# An antibody Fv against a carrier domain from Methylococcales

The target's only histidine sat in a loop at the binding site, just beyond a helix bearing lysine, aspartate and glutamine side chains. The target was a carrier domain-containing protein from Methylococcales, and the binder was an antibody Fv. All structures and binding effects here were predicted from computer models, not measured.

Target sequence: MDMNKFAKDLLQQALHLDTDITSFNSATPLLGNLAELDSIGVVNVITLIEEQLDCTIEDDEINAEVFETFGSLVNFIQSKQSGYS

Starting Fv: VH: DVQLQESGPSLVKPSQTLSLTCSVTGDSVANREWSWIRKFPGNRLEYMGFVDVEGEAHYNPSLKSRISITRDTSKNQYYLDLNSVTTEDTATYYCANQDFIYWGQGTLVTVSA VL: DIVLTQSPATLSVTPGNSVSLSCRASQSVKTNLHWYQQKSHESPRLLIKYVTQSASGIPSRFSGSGSGTDFTLSINSVETEDFGMYFCQQRLHDPITFGGGTKLEIK

Folding the sequences together gives this model.
């Protein structure tokens, strides 16, 4: 599975983005630089990860570092995929 | 405003290579992921593959090693090459971005002796 | 490959009436299911993304529902401009695949 493609689809779906984010790379900043990624947006992203990967994410796993860049989000998703599947 | 336009031959003989160009305006070809899709007679759509922002290509396995997708950032274009065509490759070929929001007009390519 | 089966193949409707188009996946695509319209001599046009999310500029009479393997595109009060082909697409599993289409035509 292409984790970059998966993460882009996930952001577009969870945040209802109309903006083209196909150019995002591992350094692209998210939190504080993507207006749709506010406190509600973070909850929506986490919920969708749980649904798509059939996993549970505990509150203590969620912090600002996860959402710092597109790369940090991809790494977090990868860690949940490895633990789940 | 992003616009895509396909260009290339409308007729190709069997066993030859089908080569198409997609010209991109309104954005740099380096900034997005770009795909090729074809529609066969009978309205069946097939996703062929894409080139990513690093310039690496990713292909539908059904096209095996016959397909090549490349880009040229200086011309703001990306390309499809499909080798060893048969009449079964007759289709309308579309370029599109990887979100399938922007599509070219489509170009009919007929493979016939 | 994930097979998307659309039914019916052809749907005849009088303008003003409502219709539903079916798309069934051979295995779960969760919510990564999208709908396109294609009129004669035109490129496909994205209508609905991620099952229920309307694409920019799409009339509110188009709506989507479903999850997993069973999906529906609904068109309330069909207008004459709506006639054409409708395709579903999944993007969860590689390769991306499309359904065989439903032709919406005037009765």
């Amino acid at each position: 599975m292409d984790m970059n493609k998966f993460a882009k689809d996930l952001l577009q779906q969870a945040l209802h983005l109309d903006t083209d984010i196909t150019s995002f790379n591992s350094a692209t900043p998210l939190l504080g630089n993507l207006a749709e990624l506010d406190s509600i947006g973070v909850v929506n992203v986490i919920t969708l990860i749980e649904e798509q990967l059939d996993c549970t994410i505990e509150d203590d796993e969620i912090n600002a570092e996860v959402f710092e860049t597109f790369g940090s989000l991809v790494n977090f998703i990868q860690s949940k995929q490895s633990g789940y599947s | 405003d992003v616009q895509l336009q396909e260009s290339g031959p409308s007729l190709v003989k069997p066993s030859q290579t089908l080569s198409l160009t997609c010209s991109v305006t309104g954005d740099s070809v380096a900034n997005r992921e770009w795909s090729w899709i074809r529609k066969f007679p009978g309205n069946r759509l097939e996703y062929m593959g894409f080139v990513d922002v690093e310039g690496e290509a990713h292909y539908n396995p059904s096209l095996k090693s016959r397909i090549s997708i490349t880009r040229d950032t200086s011309k703001n274009q990306y390309y499809l090459d499909l080798n060893s065509v048969t009449t079964e490759d007759t289709a309308t070929y579309y370029c599109a971005n990887q979100d399938f929001i922007y599509w070219g007009q489509g170009t009919l390519v007929t493979v016939s002796a | 490959d994930i097979v998307l089966t659309q039914s019916p193949a052809t749907l005849s409707v009088t303008p003003g009436n409502s219709v539903s188009l079916s798309c069934r996946a051979s295995q779960s695509v969760k919510t990564n299911l999208h709908w396109y319209q294609q009129k004669s001599h035109e490129s496909p046009r994205l209508l609905i993304k991620y099952v229920t999310q309307s694409a920019s500029g799409i009339p509110s009479r188009f709506s989507g529902s479903g999850s997993g393997t069973d999906f529906t595109l609904s068109i309330n009060s069909v207008e004459t401009e709506d006639f054409g082909m409708y395709f579903c697409q999944q993007r969860l599993h590689d390769p991306i695949t499309f359904g065989g289409g439903t032709k919406l035509e005037i009765k």

Residues are numbered sequentially along each chain. Binder residues are marked VH or VL, and all others belong to the target. Each mutant was compared with the parent, the best design up to that point.

## The light-chain loops and VH CDR-H1

The mutation VL K30R changed a CDR-L1 lysine that packed against Q52 and formed a salt bridge with D54. It was predicted to impair binding. The mutant could not be placed reliably on the target, so its contacts were unknown. Arginine kept the positive charge, which suggested that charge alone was insufficient here.

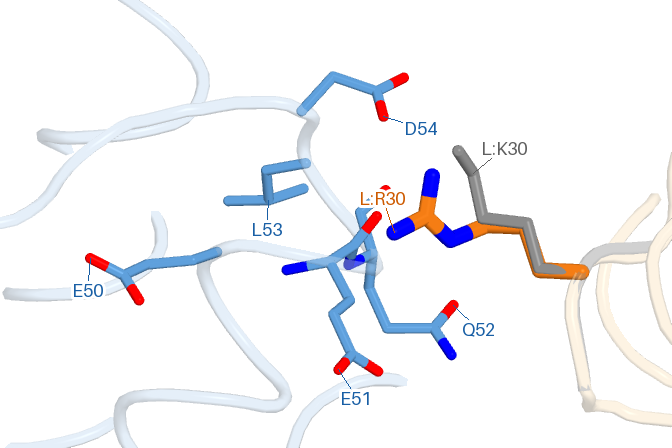
VL K30R overlaid on the parent's pose, with the old side chain in gray, the new one in orange, and target residues including Q52 and D54 in blue. Each close-up shows one of several predicted models, with close polar atoms joined by dashes; some don't hold up in repeat predictions, and the text doesn't count them.

VL Y50F removed the hydroxyl from a CDR-L2 tyrosine that hydrogen-bonded to the side chain and backbone of D9 and lay against D9, Q12 and Q13. The modelled interface improved, and this mutant became the parent. Phenylalanine kept the packing without the hydrogen bonds, while VL D94 gained a salt bridge with K5. The hydroxyl's bonds may not have repaid the cost of stripping water from it.

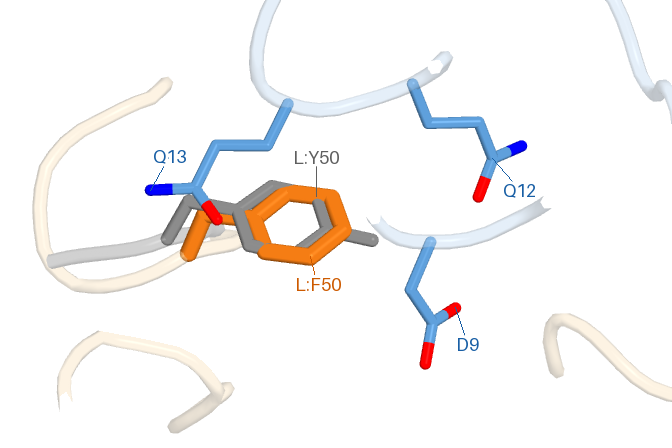
VL Y50F beside target D9, Q12 and Q13.

In CDR-H1, VH A30S replaced an alanine that had no consistent contact with the target. Predicted binding was essentially unchanged, and the alanine stayed. Serine made no lasting contact either, so its hydroxyl presumably had nothing on the target to bond with.

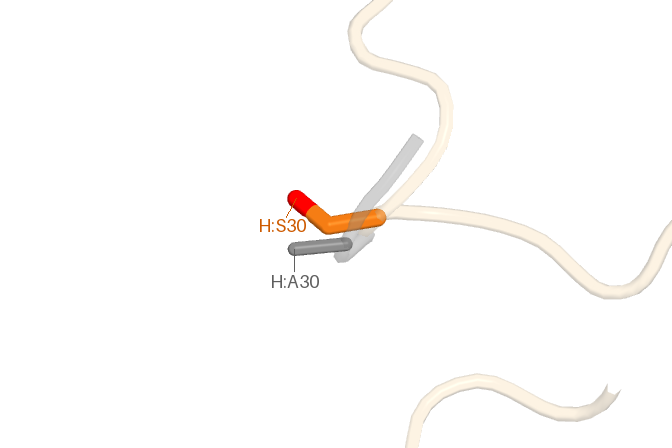
VH A30S, with no target residue near enough to be shown.

VL K30D reversed the charge of the lysine, which in the current parent bonded to the backbone of E51 and Q52 as well as touching Q52 and pairing with D54. This mutant was expected to be a much weaker binder. No dependable pose emerged, but a carboxylate would probably be repelled by E51 and D54 and could not donate hydrogen bonds to backbone carbonyls.

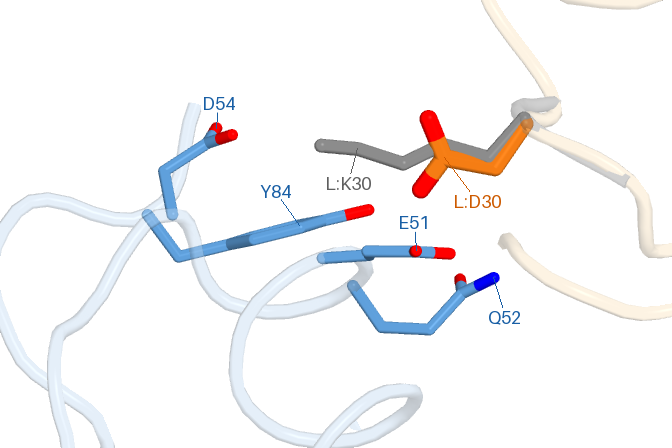
VL K30D overlaid on the parent's pose near target E51, Q52 and D54.

VL Q53G deleted a CDR-L2 side chain that rested against H16 and hydrogen-bonded to both that histidine and the Q13 backbone. The modelled interface deteriorated. Glycine held no stable contact, and a new bond from VL D94 to the D2 backbone did not compensate. The glutamine amide seemed to anchor the region where the target's helix gave way to a loop.

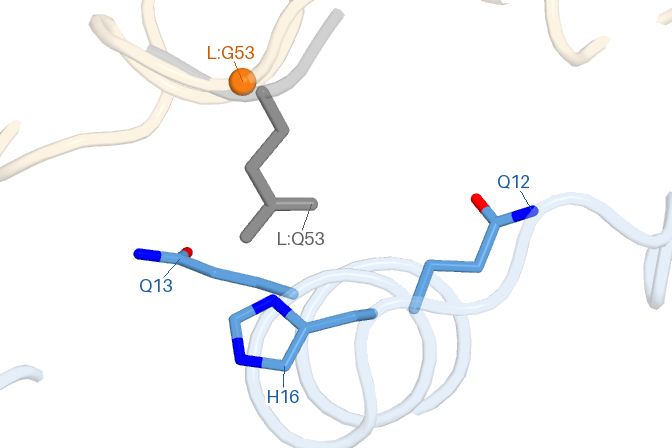
VL Q53G near target Q12, Q13 and H16.

With VL K30N, a short, neutral amide replaced the lysine that reached E51, Q52 and D54. Weaker binding was predicted. Asparagine only grazed Q52, and both the VL T31 hydrogen bond to Q52 and the VL D94 salt bridge with K5 disappeared. It probably lacked the reach and the charge to engage this acidic patch.

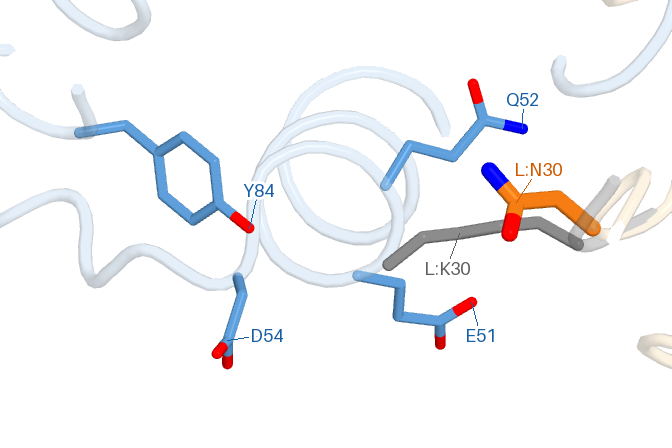
VL K30N near target E51, Q52 and D54.

VL F50Q exchanged the ring lying across D9, Q12 and Q13 for a flexible polar side chain. The mutation was predicted to impair binding severely. The model gave no trustworthy arrangement of the complex, so the cause was uncertain, although loss of the broad, flat packing surface was plausible.

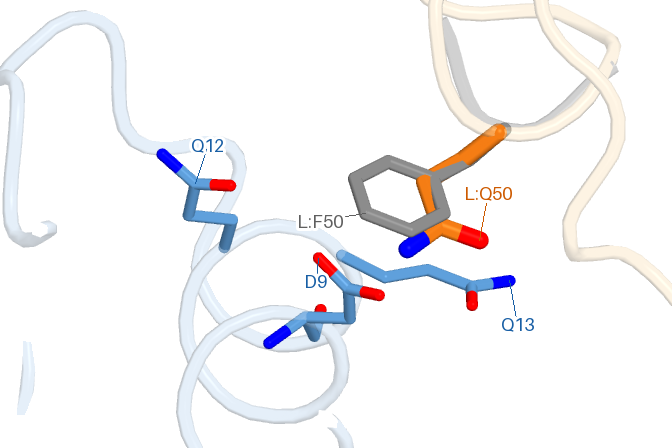
VL F50Q overlaid on the parent's pose beside target D9, Q12 and Q13.

VL K30T put a small, branched residue in place of the lysine that bonded to the E51 and Q52 backbone and paired with D54. Here the expected result was a weaker binder. Threonine made no persistent target contact, and the salt bridge between VL D94 and K5 was lost. Together, the substitutions suggested that this position needed lysine's combination of length, charge and a compact tip.

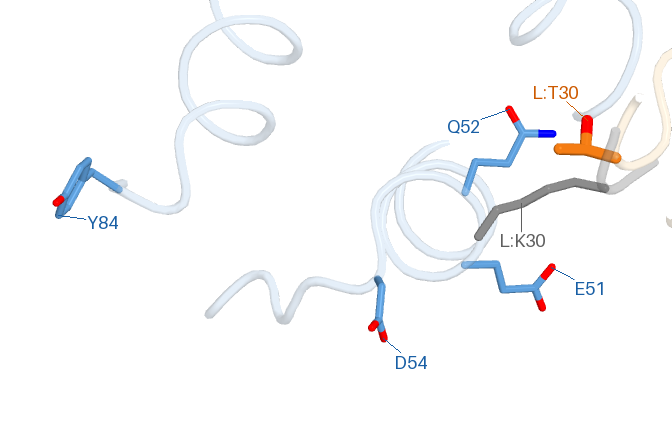
VL K30T near target E51, Q52 and D54.

## The CDR3 loops

VH Q98Y introduced an aromatic ring where a CDR-H3 glutamine packed against T22. The modelled interface was neither better nor worse, so the parent was retained. Tyrosine leaned on K5 instead, while K5 lost its backbone hydrogen bond with VL R91 and its salt bridge with VL D94. The gain and losses may have cancelled.

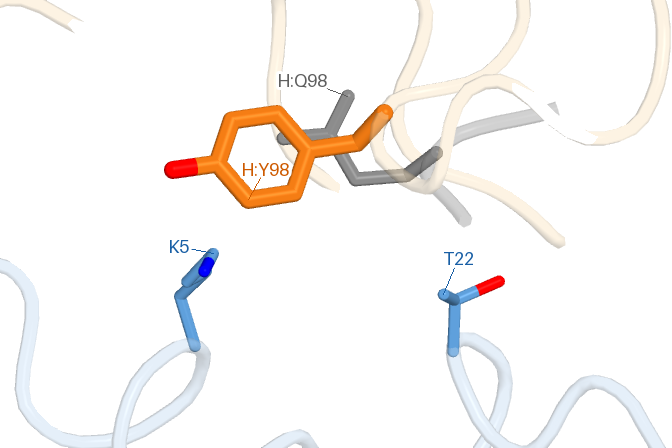
VH Q98Y with target K5 and T22.

VL L92F enlarged a CDR-L3 leucine that touched F6. This mutation was predicted to improve binding and was carried forward. Phenylalanine packed against both F6 and Q52, and VL D94 gained a hydrogen bond to the D2 backbone. The larger ring apparently spanned the space between these two helical residues, burying more surface.

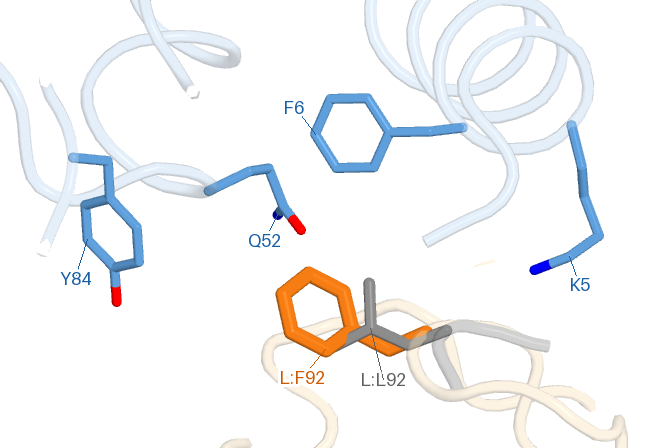
VL L92F among target K5, F6, Q52 and Y84.

VH Q98G removed the glutamine side chain, which in the new parent only brushed K5 and T22. Binding was predicted to stay about the same, and glutamine was kept. Glycine retained a marginal contact with T22. Since both a large ring and no side chain were tolerated, this position probably contributed little.

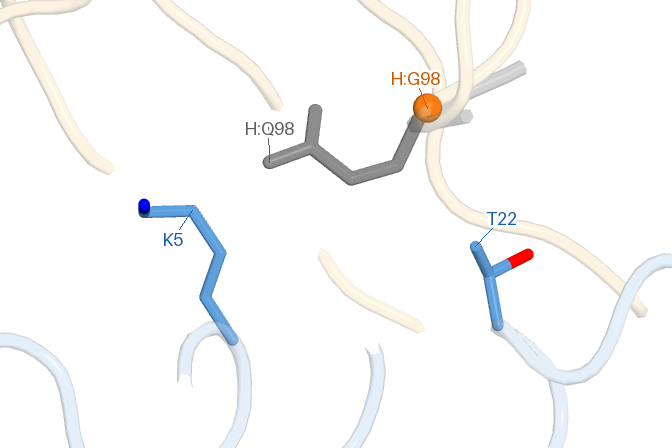
VH Q98G near target K5 and T22.

VL F92M substituted a flexible, sulfur-containing chain for the ring that contacted F6 and Q52. The modelled interface worsened. Methionine reached only F6, as leucine had, and VL D94 lost its bond to the D2 backbone. Hydrophobicity alone therefore seemed less useful than a shape that met both target residues.

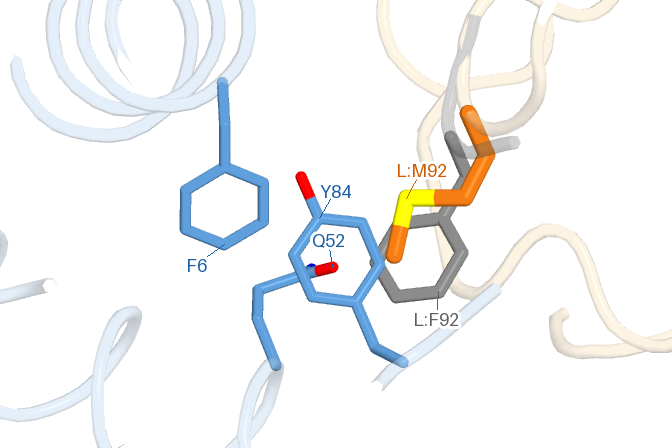
VL F92M near target F6, Q52 and Y84.

## CDR-L2 and the target helix

VL F50M placed methionine where phenylalanine covered D9, Q12 and Q13. A far weaker binder was expected from this change. With no reliable binding geometry, individual contacts could not be assessed. As with glutamine, a flexible chain may have been a poor substitute for a rigid ring, even though this one was nonpolar.

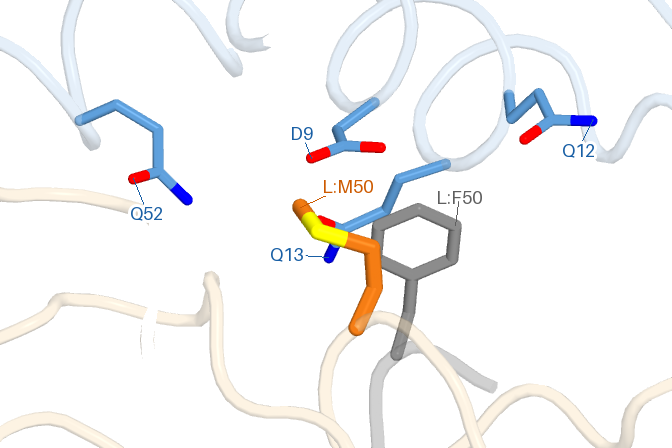
VL F50M overlaid on the parent's pose near target D9, Q12, Q13 and Q52.

VL F50Y restored the hydroxyl to the ring packed on D9, Q12 and Q13, now in a parent carrying VL F92. The reversion was predicted to impair binding. Tyrosine kept the packing and hydrogen-bonded to D9, but the VL R91 salt bridge with D9 vanished, as did the VL D94 contacts with D2 and K5. The hydroxyl may have competed with the arginine for D9.

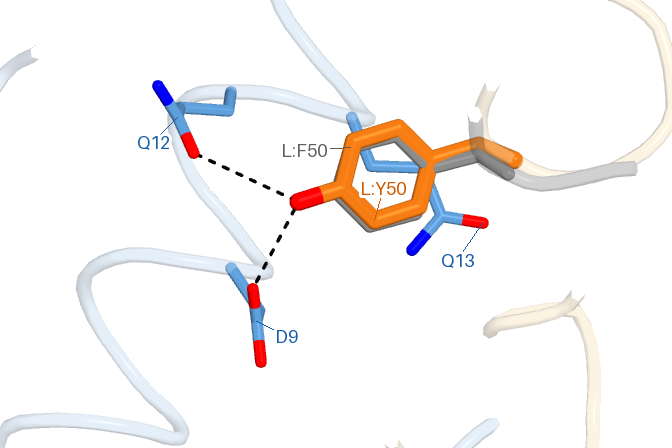
VL F50Y beside target D9, Q12 and Q13.

VL F50A cut the same side chain, with its contacts to D9, Q12 and Q13, back to a methyl group. The modelled interface deteriorated sharply. Alanine touched only Q13, and VL N32 lost its hydrogen bond to D9. The ring thus appeared to cover the helix and also to help position neighbouring polar contacts.

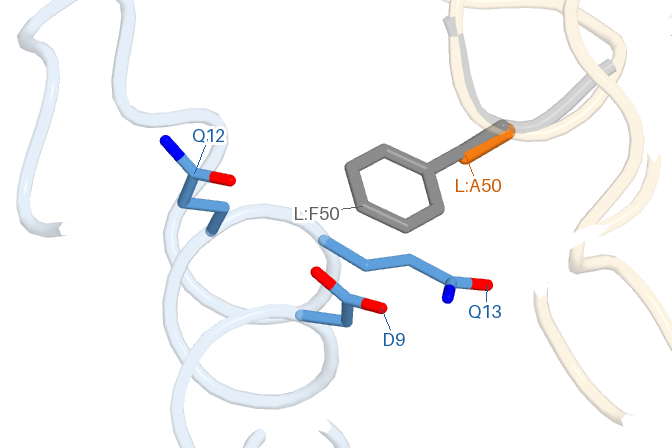
VL F50A beside target D9, Q12 and Q13.

## CDR-H3 and the acidic loop

VH I101R put a long, positively charged side chain in place of an isoleucine that did not consistently touch the target. The mutant was expected to be a stronger binder and became the parent. Arginine hydrogen-bonded to the backbone of D18. Its length probably brought the loop within reach, and its charge may have suited D18 and D20, although it formed no salt bridge.

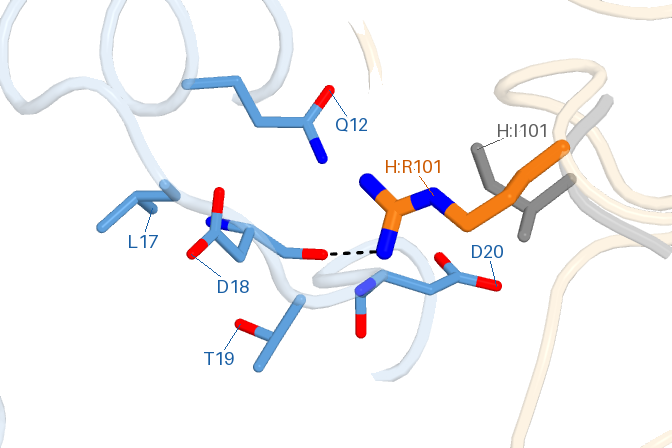
VH I101R near target Q12, L17, D18, T19 and D20.

## The resulting interface

The best design combined VL Y50F + VL L92F + VH I101R. It was predicted to bind far better than the starting Fv, with moderate confidence in the modelled interface.

Best design: VH: DVQLQESGPSLVKPSQTLSLTCSVTGDSVANREWSWIRKFPGNRLEYMGFVDVEGEAHYNPSLKSRISITRDTSKNQYYLDLNSVTTEDTATYYCANQDFRYWGQGTLVTVSA VL: DIVLTQSPATLSVTPGNSVSLSCRASQSVKTNLHWYQQKSHESPRLLIKFVTQSASGIPSRFSGSGSGTDFTLSINSVETEDFGMYFCQQRFHDPITFGGGTKLEIK

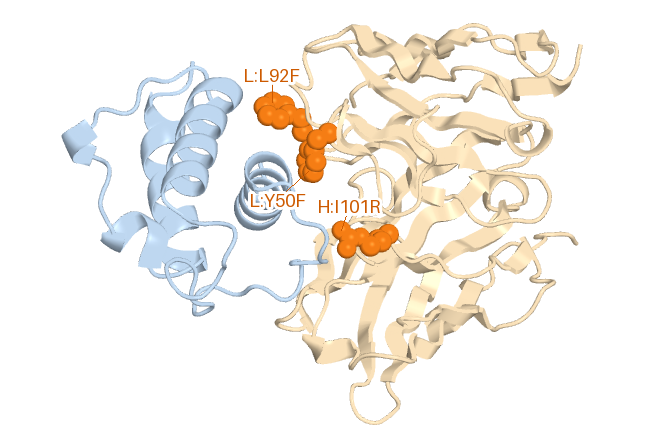
The whole complex, with the target in pale blue, the binder in pale orange, and side chains that differ from the start as orange spheres.

## What the target favored

The predictions favored aromatic packing surrounded by well-placed polar groups. Phenylalanine was preferred at VL 50, across D9, Q12 and Q13, and at VL 92, between F6 and Q52. Lysine at VL 30 suited the patch around D54, glutamine at VL 53 engaged H16, and arginine at VH 101 reached the D18 backbone. The salt bridges from VH R32 to D20, VH E33 to K8 and VL R91 to D9 also featured in the model, but these binder positions were not varied. VH 30 and VH 98 were indifferent to the substitutions tried.

The predictions argued against a hydroxyl on the VL 50 ring, small or flexible replacements for the aromatic rings, and removal of the VL 53 side chain. They also disfavored every tested replacement of the lysine at VL 30, above all a negative charge facing E51 and D54.